# Fitting a nanobody to a helical patch on restriction enzyme A

A shallow patch of hydrophobic side chains bordered by lysines asks two things of a binder. It has to cover the nonpolar surface closely enough to exclude water, and it has to accommodate the positive charges at the edge. That was the problem posed by this mostly helical site on 5-methylcytosine-specific restriction enzyme A from Bacteroidota, whose sequence here may represent a single domain.

Target sequence: MPTNEKPKRNPKWNRDEIILALDLYFRIRPGQIHSSNPEVIALSILINKLPSFEDKPDQERYRNANGVSLKLSNFLAIDDSQEQKGMQSFSRLDQEIFNEFKDKKEILRNIVRKIKAALNDPEINLELQH

The starting binder was a nanobody of 124 residues: QVQLVESGGGLVQAGGSLRLSCAASERTSSILIMGWFRQAPGKEREFVAAINWGGGITDYADSVKGRFTISRDNNKNTISLQMNSLKPEDTAVYYCAAFAEDADGDGFDITVHWGQGTQVTVSS

Backbone model:
């Protein structure tokens, strides 16, 4: 049941979250960019396990499947190799990370593996928080 | 590997009700979320409903909200989908899904496991 009070804005996407989303973007077709895609839902679950020190005033919408789908659509807008239109509301950080990895997908995959490994190891998670 | 077995599909008149069930294998400790997807002929598989394994938090597609209820029986590793006020547009194969931690070696990941599907047909 929704409240009468509008939710405050959740924090902006950080680098690790954007890297995880970019990796998915390169593995799916543009037509698969939607909140009902099981891969999008799985990424939402994964991102919600990342450590975060910021307040999440709208927990219902925090990195939910709709939010992940929007981020993927931002990459579609950035990606000039694709004919389909994306969502032009992308951030400067979205553009920077896309440019960093668009020709370095093996490096991107290695960083994704490290992020995922940190989720399994509490000592690595503490290091990532710095 | 997580194994999922659906039951409860069938033929029902519009306005009627059905209850689907899905039993998960005894490897349920890795499951984070279970839910239901459906696929009508010629269409992509679409999300219907989900429930988190530990907390009972539910989510529904807009098209079924208020008509369908997902629930979990913690003692039996089973989820159910109560489908009320069924419409011909609900006709589809309904798939149980489990979003589970992947124990495949290098790090934490989420893998989707699927049941075989159960047919639901709503006649007008």
């Amino acid at each position: 049941m929704p409240t009468n009070e509008k939710p405050k804005r959740n924090p902006k996407w950080n680098r690790d979250e954007i890297i995880l989303a970019l990796d998915l973007y390169f593995r799916i077709r543009p037509g698969q960019i939607h909140s009902s895609n099981p891969e999008v839902i799985a990424l939402s679950i994964l991102i919600n396990k990342l450590p975060s020190f910021e307040d999440k005033p709208d927990q219902e919408r925090y990195r939910n499947a709709n939010g992940v789908s929007l981020k993927l659509s931002n990459f579609l807008a950035i990606d000039d190799s694709q004919e389909q239109k994306g969502m032009q509301s992308f951030s400067r950080l979205d553009q920077e990370i896309f440019n960093e990895f668009k020709d370095k997908k093996e490096i991107l995959r290695n960083i994704v593996r490290k992020i995922k490994a940190a989720l399994n190891d509490p000592e690595i998670n503490l290091e990532l928080q710095h | 590997q997580v194994q999922l077995v659906e039951s409860g599909g069938g033929l029902v008149q519009a306005g009627g009700s059905l209850r689907l069930s899905c039993a998960a294998s005894e490897r349920t400790s890795s499951i984070l979320i279970m839910g239901w997807f459906r696929q009508a002929p010629g269409k992509e598989r679409e999300f219907v409903a989900a429930i988190n394994w530990g907390g009972g938090i539910t989510d529904y597609a807009d098209s079924v909200k208020g008509r369908f209820t997902i629930s979990r029986d913690n003692n039996k590793n089973t989820i159910s989908l109560q489908m009320n006020s069924l419409k011909p547009e609900d006709t589809a194969v309904y798939y149980c899904a489990a979003f589970a931690e992947d124990a495949d070696g290098d790090g934490f990941d989420i893998t989707v496991h699927w049941g075989q599907g159960t047919q639901v047909t709503v006649s007008s």

All structures and binding outcomes below were computed from models of the two proteins together, and none was measured. Residues are numbered sequentially along each chain, without an antibody numbering scheme.

In the starting model, the nanobody's CDR3 loop supplied most of the interface. Its F99 and I110 covered a helical face made of the target's P38, I41, A42, I45 and L46, while its F108 and D109 reached the target's K116 on another helix. CDR1 and a few framework residues lined the edges. A script chose the replacements, and each candidate was compared with the parent sequence, meaning the best design up to that point.

1. The replacement F99L, in CDR3, gave a much poorer predicted binder. The phenylalanine had rested against the target's P38, I41, A42 and I45, and with leucine the nanobody could not be placed reliably. Leucine is also hydrophobic, so the loss suggests that the breadth and flatness of the ring mattered.

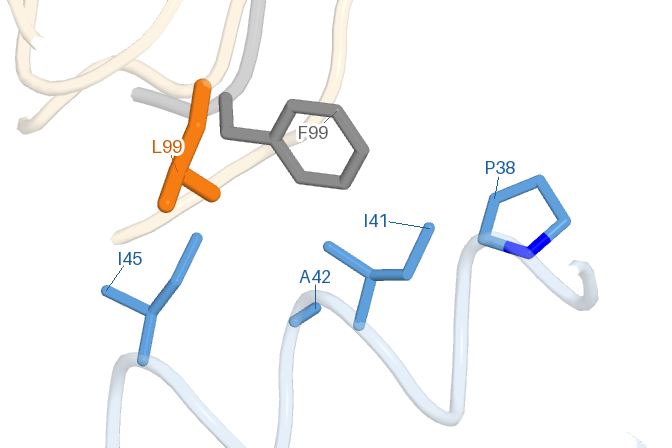
F99L overlaid on the parent's pose near target P38, I41, A42 and I45, with the old side chain gray, the new one orange and target residues blue. The close-ups each come from a single predicted structure, whose polar contacts are dashed; a bond that most other predictions lack is treated as absent in the text.

2. With F99M, the candidate was a poorer predicted binder. No dependable pose emerged to show whether methionine reached the target surface around I41 and I45. Its chain is long and flexible, but probably a weak substitute for a rigid aromatic face.

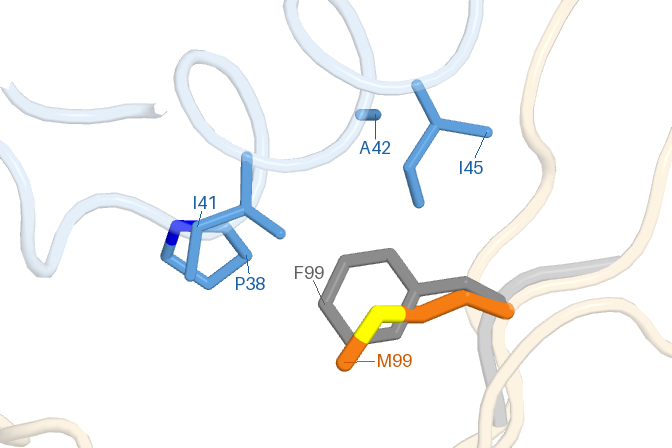
F99M superimposed on the parent's pose, beside target P38, I41, A42 and I45.

3. F99T also made a poorer predicted binder. Threonine is short and partly polar, and would be expected to leave much of the target's P38 to I45 patch uncovered. Its pose was uncertain, so contacts cannot explain why it cost less than leucine.

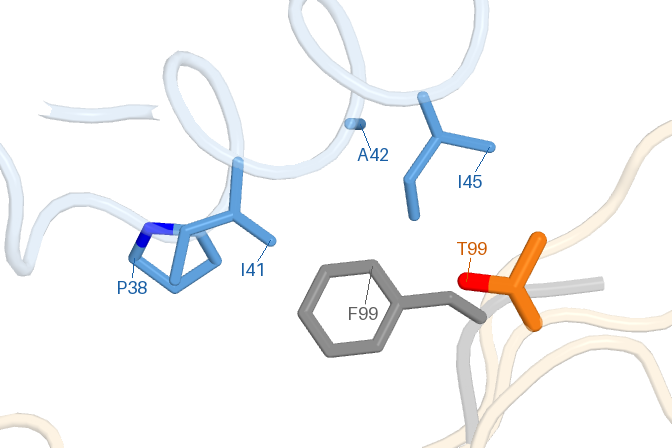
F99T in the parent's pose, with target P38, I41, A42 and I45.

4. Pairing I33F in CDR1 with F108T in CDR3 produced a much poorer predicted binder. In the parent, I33 touched the target's I45, and F108 lay against the target's L46, K49 and L119 while forming a backbone hydrogen bond with its K116. The candidate had no reliable placement. Crowding at 33 or lost hydrophobic surface at 108 could each have contributed.

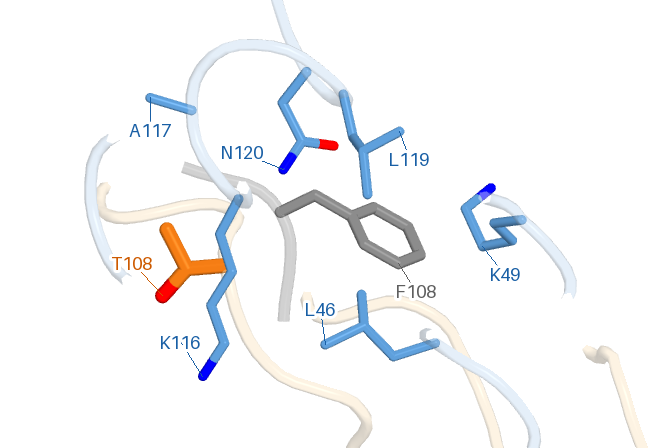
F108T among target L46, K49, K116, A117, L119 and N120.

5. This candidate combined F99I, F108W and I110F, all in CDR3, and was a much poorer predicted binder. I110 had fitted against the target's A42, I45 and L46, between the patches covered by the two phenylalanines. All three positions stayed hydrophobic, yet no convincing complex formed in the model. Shape evidently counted too, although the loss cannot be assigned to one replacement.

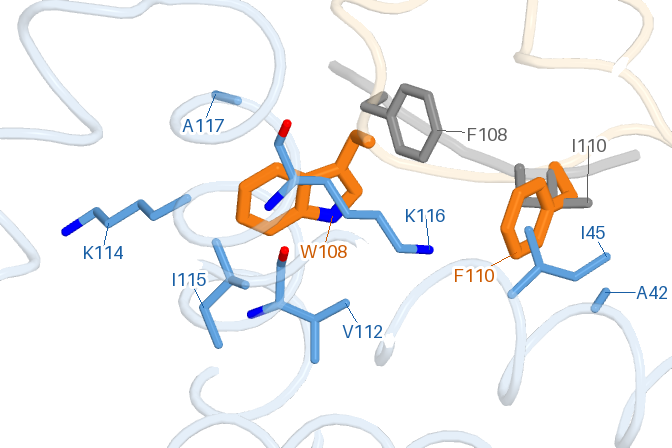
F108W and I110F overlaid on the parent's pose, near the target's A42, I45, V112, K114, I115, K116 and A117.

6. F108P, D109Y and I110L together yielded a much poorer predicted binder. The parent's D109 formed a salt bridge with the target's K116, which tyrosine cannot do. Proline lacks the backbone NH that can donate a hydrogen bond, and leucine branches differently from isoleucine. With the pose unresolved, these remain possible causes.

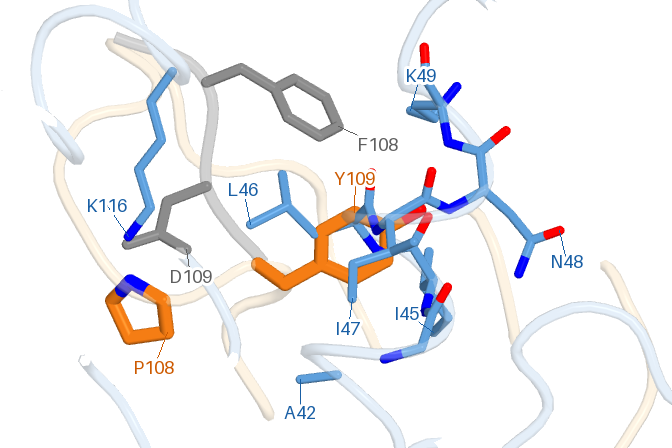
D109Y and F108P set onto the parent's pose, with target A42, the stretch from S44 to K49, and K116.

7. A single CDR3 replacement, E101S, led to a poorer predicted binder. The glutamate had only grazed the target's K49, and the serine candidate had no trustworthy pose, so direct contacts explain little. A negative charge near that lysine may have helped even without close contact.

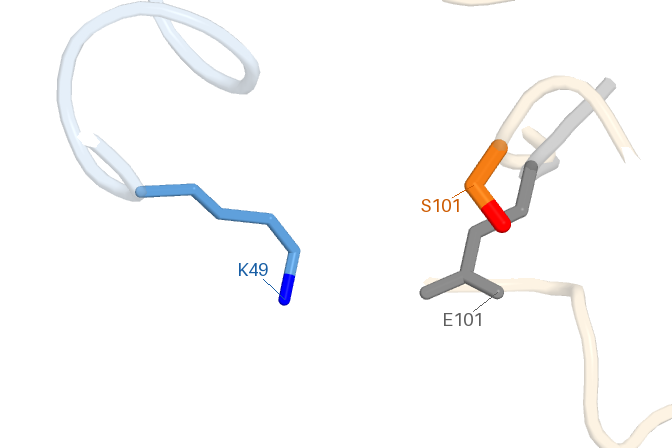
E101S superimposed on the parent's pose, next to target K49.

8. The candidate carrying I33E and F99N was a much poorer predicted binder. Both original side chains had touched the target's I45, and the model found no settled arrangement without them. A carboxylate and an amide are costly to strip of water, and this nonpolar surface probably offered little in return.

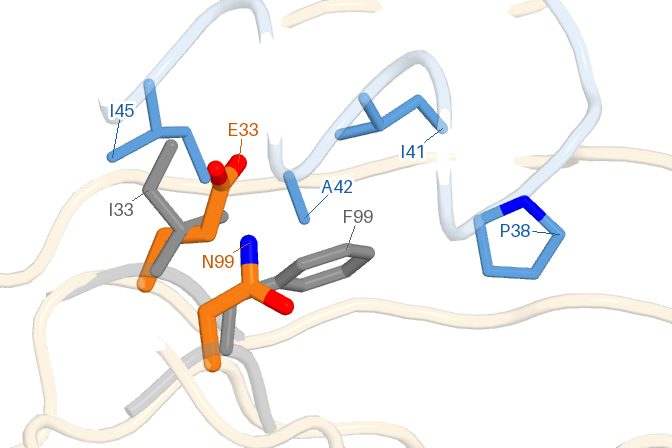
F99N and I33E in the parent's pose, facing target P38, I41, A42 and I45.

9. Combining L32R in CDR1 with F108G and D109G gave a much poorer predicted binder. L32 had leaned on the target's K49, so arginine brought one positive charge toward another. The glycines removed a hydrophobic side chain and the salt bridge to the target's K116, and probably loosened the loop. The pose was too uncertain to separate these effects.

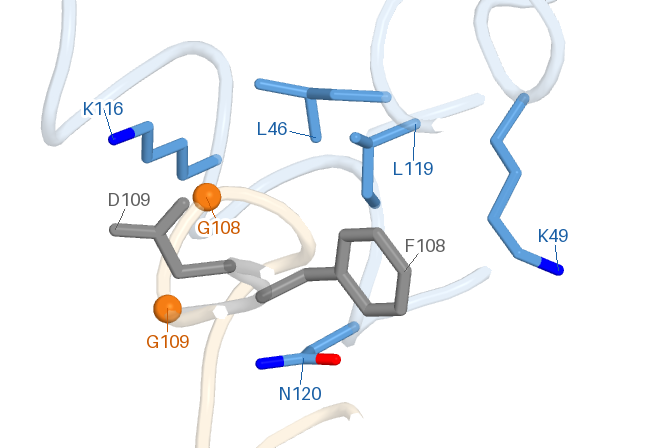
F108G and D109G overlaid on the parent's pose, with target L46, K49, K116, L119 and N120.

10. L32F, E101D and F108P made this candidate a poorer predicted binder. All three parent residues had bordered the target's K49, with E101 only just in reach. Adding a ring, shortening an acid and constraining the backbone may have disturbed that shared corner, but no reliable pose showed how.

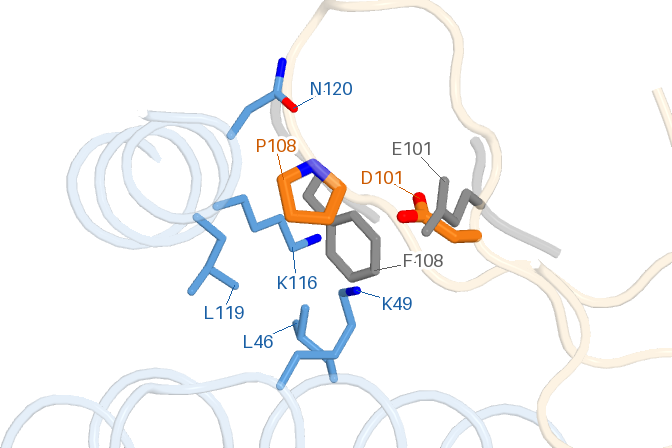
F108P and E101D near target L46, K49, K116, L119 and N120.

11. With L32K, F99P and V112P, the nanobody became a much poorer predicted binder. Its V112, late in CDR3, had made only glancing contact with the target's P38. The candidate could not be positioned with confidence. Plausible causes include the lost ring at 99, two prolines distorting CDR3, and a lysine facing the target's K49.

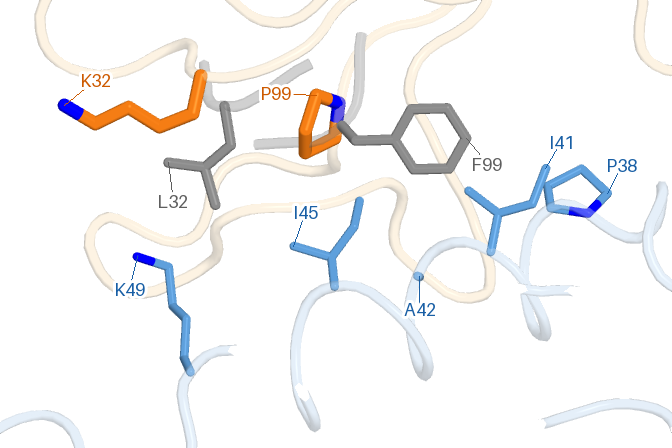
F99P and L32K placed on the parent's pose, beside target P38, I41, A42, I45 and K49.

12. F108L alone produced a better predicted binder and became the parent sequence. Leucine gave up the ring's contact with the target's L46, but still lay against its K49 and L119 and kept the backbone hydrogen bond to its K116. The contacts alone do not explain the gain. A smaller hydrophobic side chain may simply have seated more comfortably between the helices.

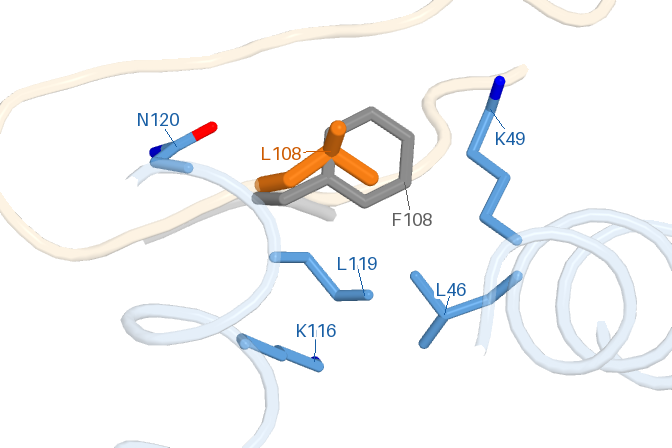
F108L with target L46, K49, K116, L119 and N120.

13. Next door in CDR3, G107V gave a better predicted binder and was carried forward. Glycine had merely skimmed the target's K116, A117 and N120, whereas valine settled against K116 and A117. An alanine methyl and the hydrocarbon stem of a lysine suit a small nonpolar partner. That added contact apparently outweighed the loss of the one between the binder's L108 and the target's K49.

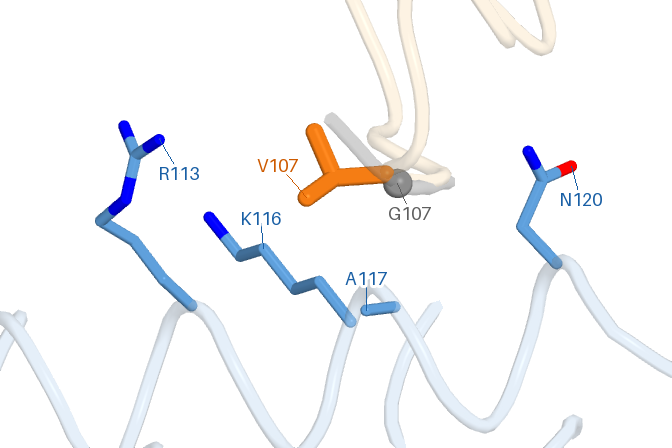
G107V alongside target R113, K116, A117 and N120.

14. E101D, made on its own, resulted in a much poorer predicted binder. In this parent, E101 lay along the target's K49 and formed a salt bridge with it. Aspartate has the same charge but is one methylene shorter, and it scarcely reached the lysine. The binder's G105 gained a backbone hydrogen bond to the target's N120, and its L108 regained contact with K49, but these did not compensate. Reach appeared to matter as well as charge.

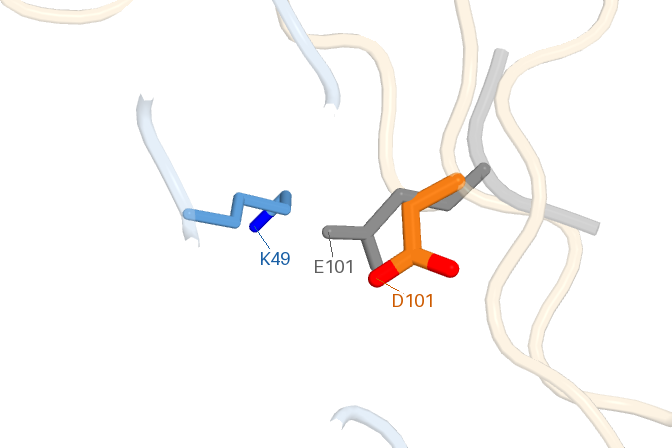
E101D beside target K49.

15. The pair L32E and D106G made a better predicted binder, and both entered the parent sequence. By this stage L32 only brushed the target's I45 and K49. Glutamate contacted both and formed a salt bridge with the lysine. In CDR3, D106 had hardly met the target's A117 and N120, while glycine made a backbone hydrogen bond to N120, perhaps because it let the loop turn more freely. The binder's L108 also returned to K49. Either replacement, or both, could account for the gain.

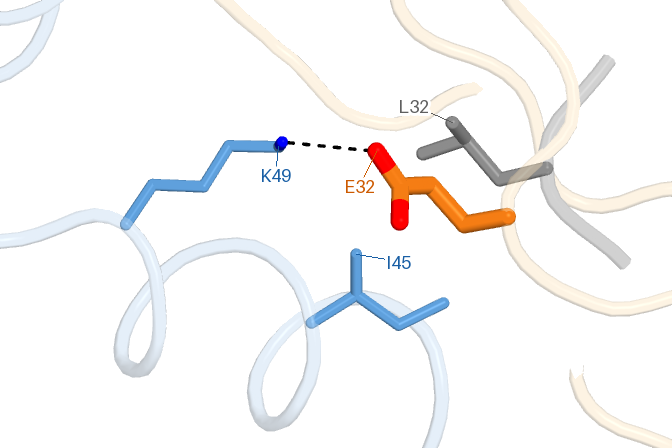
L32E next to target I45 and K49.

16. Introducing L108Q and I110K left a much poorer predicted binder. L108 had nestled against the target's K49, L119 and N120, and I110 against its A42, I45 and L46. The candidate had no dependable pose. Polar groups were probably ill suited to these sheltered positions, especially a positive charge on a hydrophobic patch flanked by lysines.

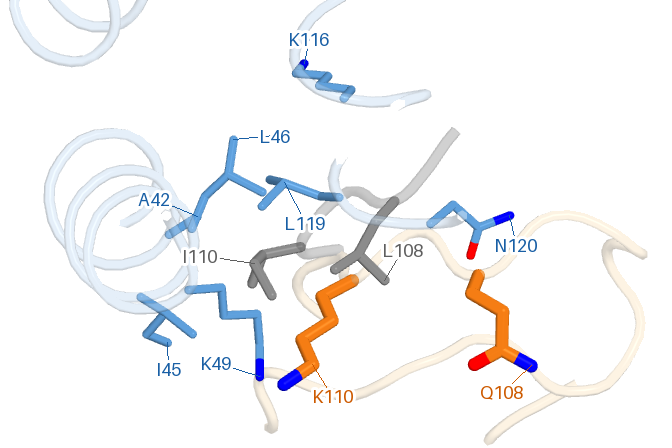
I110K and L108Q overlaid on the parent's pose, with target A42, I45, L46, K49, K116, L119 and N120.

17. G54K in CDR2, together with F99W and V112I in CDR3, gave a better predicted binder that became the parent sequence. Tryptophan kept the phenylalanine's contacts with the target's P38, I41, A42 and I45 and added a hydrogen bond to the backbone of P38, which its ring NH can donate. Isoleucine turned valine's faint touch into contact with the target's P38, E39 and A42. Position 54 had no consistent target contact before or after. The CDR3 replacements are therefore the likelier contributors, though neither was tested alone.

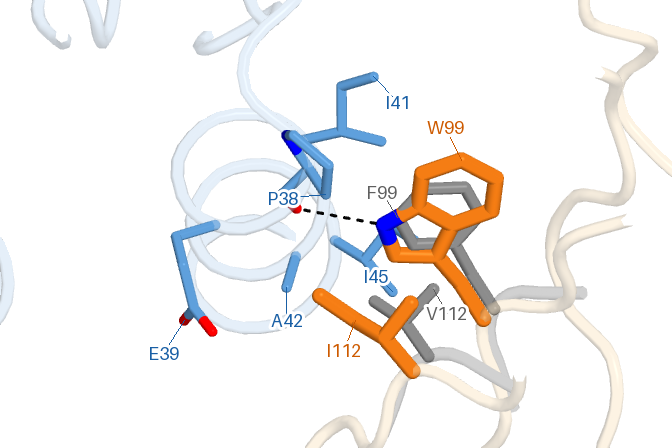
F99W and V112I against target P38, E39, I41, A42 and I45.

18. A candidate with E32K, L108P and D109E was a much poorer predicted binder. K32 still touched the target's I45 but lost the salt bridge to its K49. P108 contacted the target's K116, L119 and N120, yet lost both the K49 contact and the backbone hydrogen bond to K116. E109 preserved the salt bridge to K116, making the charge reversal and the proline the more likely causes.

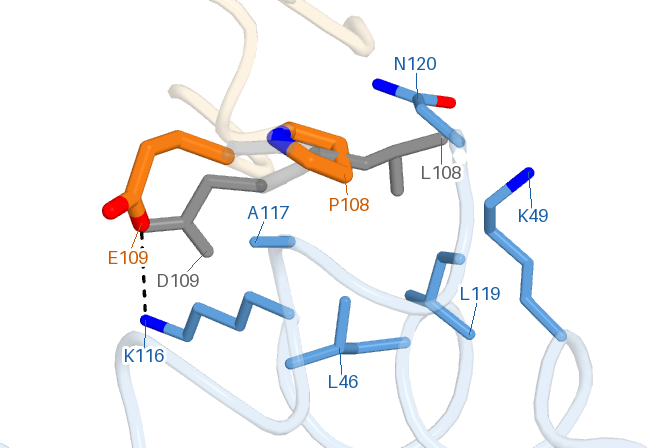
L108P and D109E among target L46, K49, K116, A117, L119 and N120.

The best design overall was candidate 17, which carried L32E, G54K, F99W, D106G, G107V, F108L and V112I. It was a much better predicted binder than the starting nanobody, and its interface was modeled with confidence.

Final sequence: QVQLVESGGGLVQAGGSLRLSCAASERTSSIEIMGWFRQAPGKEREFVAAINWKGGITDYADSVKGRFTISRDNNKNTISLQMNSLKPEDTAVYYCAAWAEDADGGVLDITIHWGQGTQVTVSS

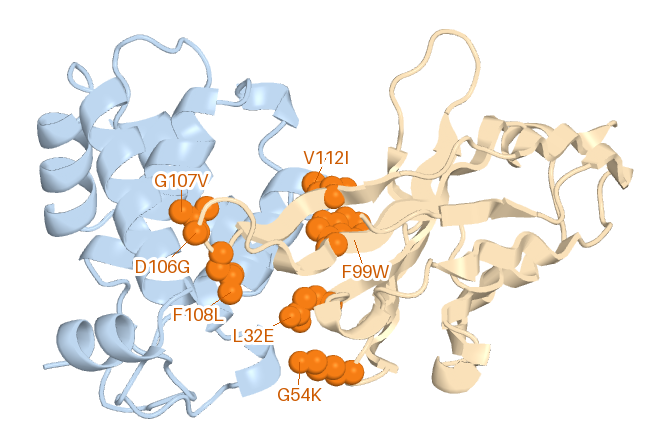
The whole final complex, with the target pale blue, the binder pale orange and side chains that differ from the start as orange spheres.

Against this target, the predictions favor a closely fitted hydrophobic center. Binder position 99 did best with an aromatic ring over the target's P38, I41, A42 and I45, with tryptophan adding a hydrogen bond. Isoleucines at binder positions 33, 110 and 112 completed that cover, and the framework's F37, F47 and W114 met the target's S36 and P38 at the edge. Along the target's K116 to N120 stretch, the favored binder residues were glycine at 106, valine at 107 and leucine at 108, the last with its backbone hydrogen bonded to K116.

Around that center, the predictions favor acids that can reach the target's lysines: glutamates at binder positions 32 and 101 for K49, and an acid at 109 for K116. They argue against a nonaromatic residue at 99 or a shorter side chain at 101. On the less direct evidence of combined replacements, they also disfavor a positive charge at 32, proline at 108, and polar side chains at 33, 108 or 110.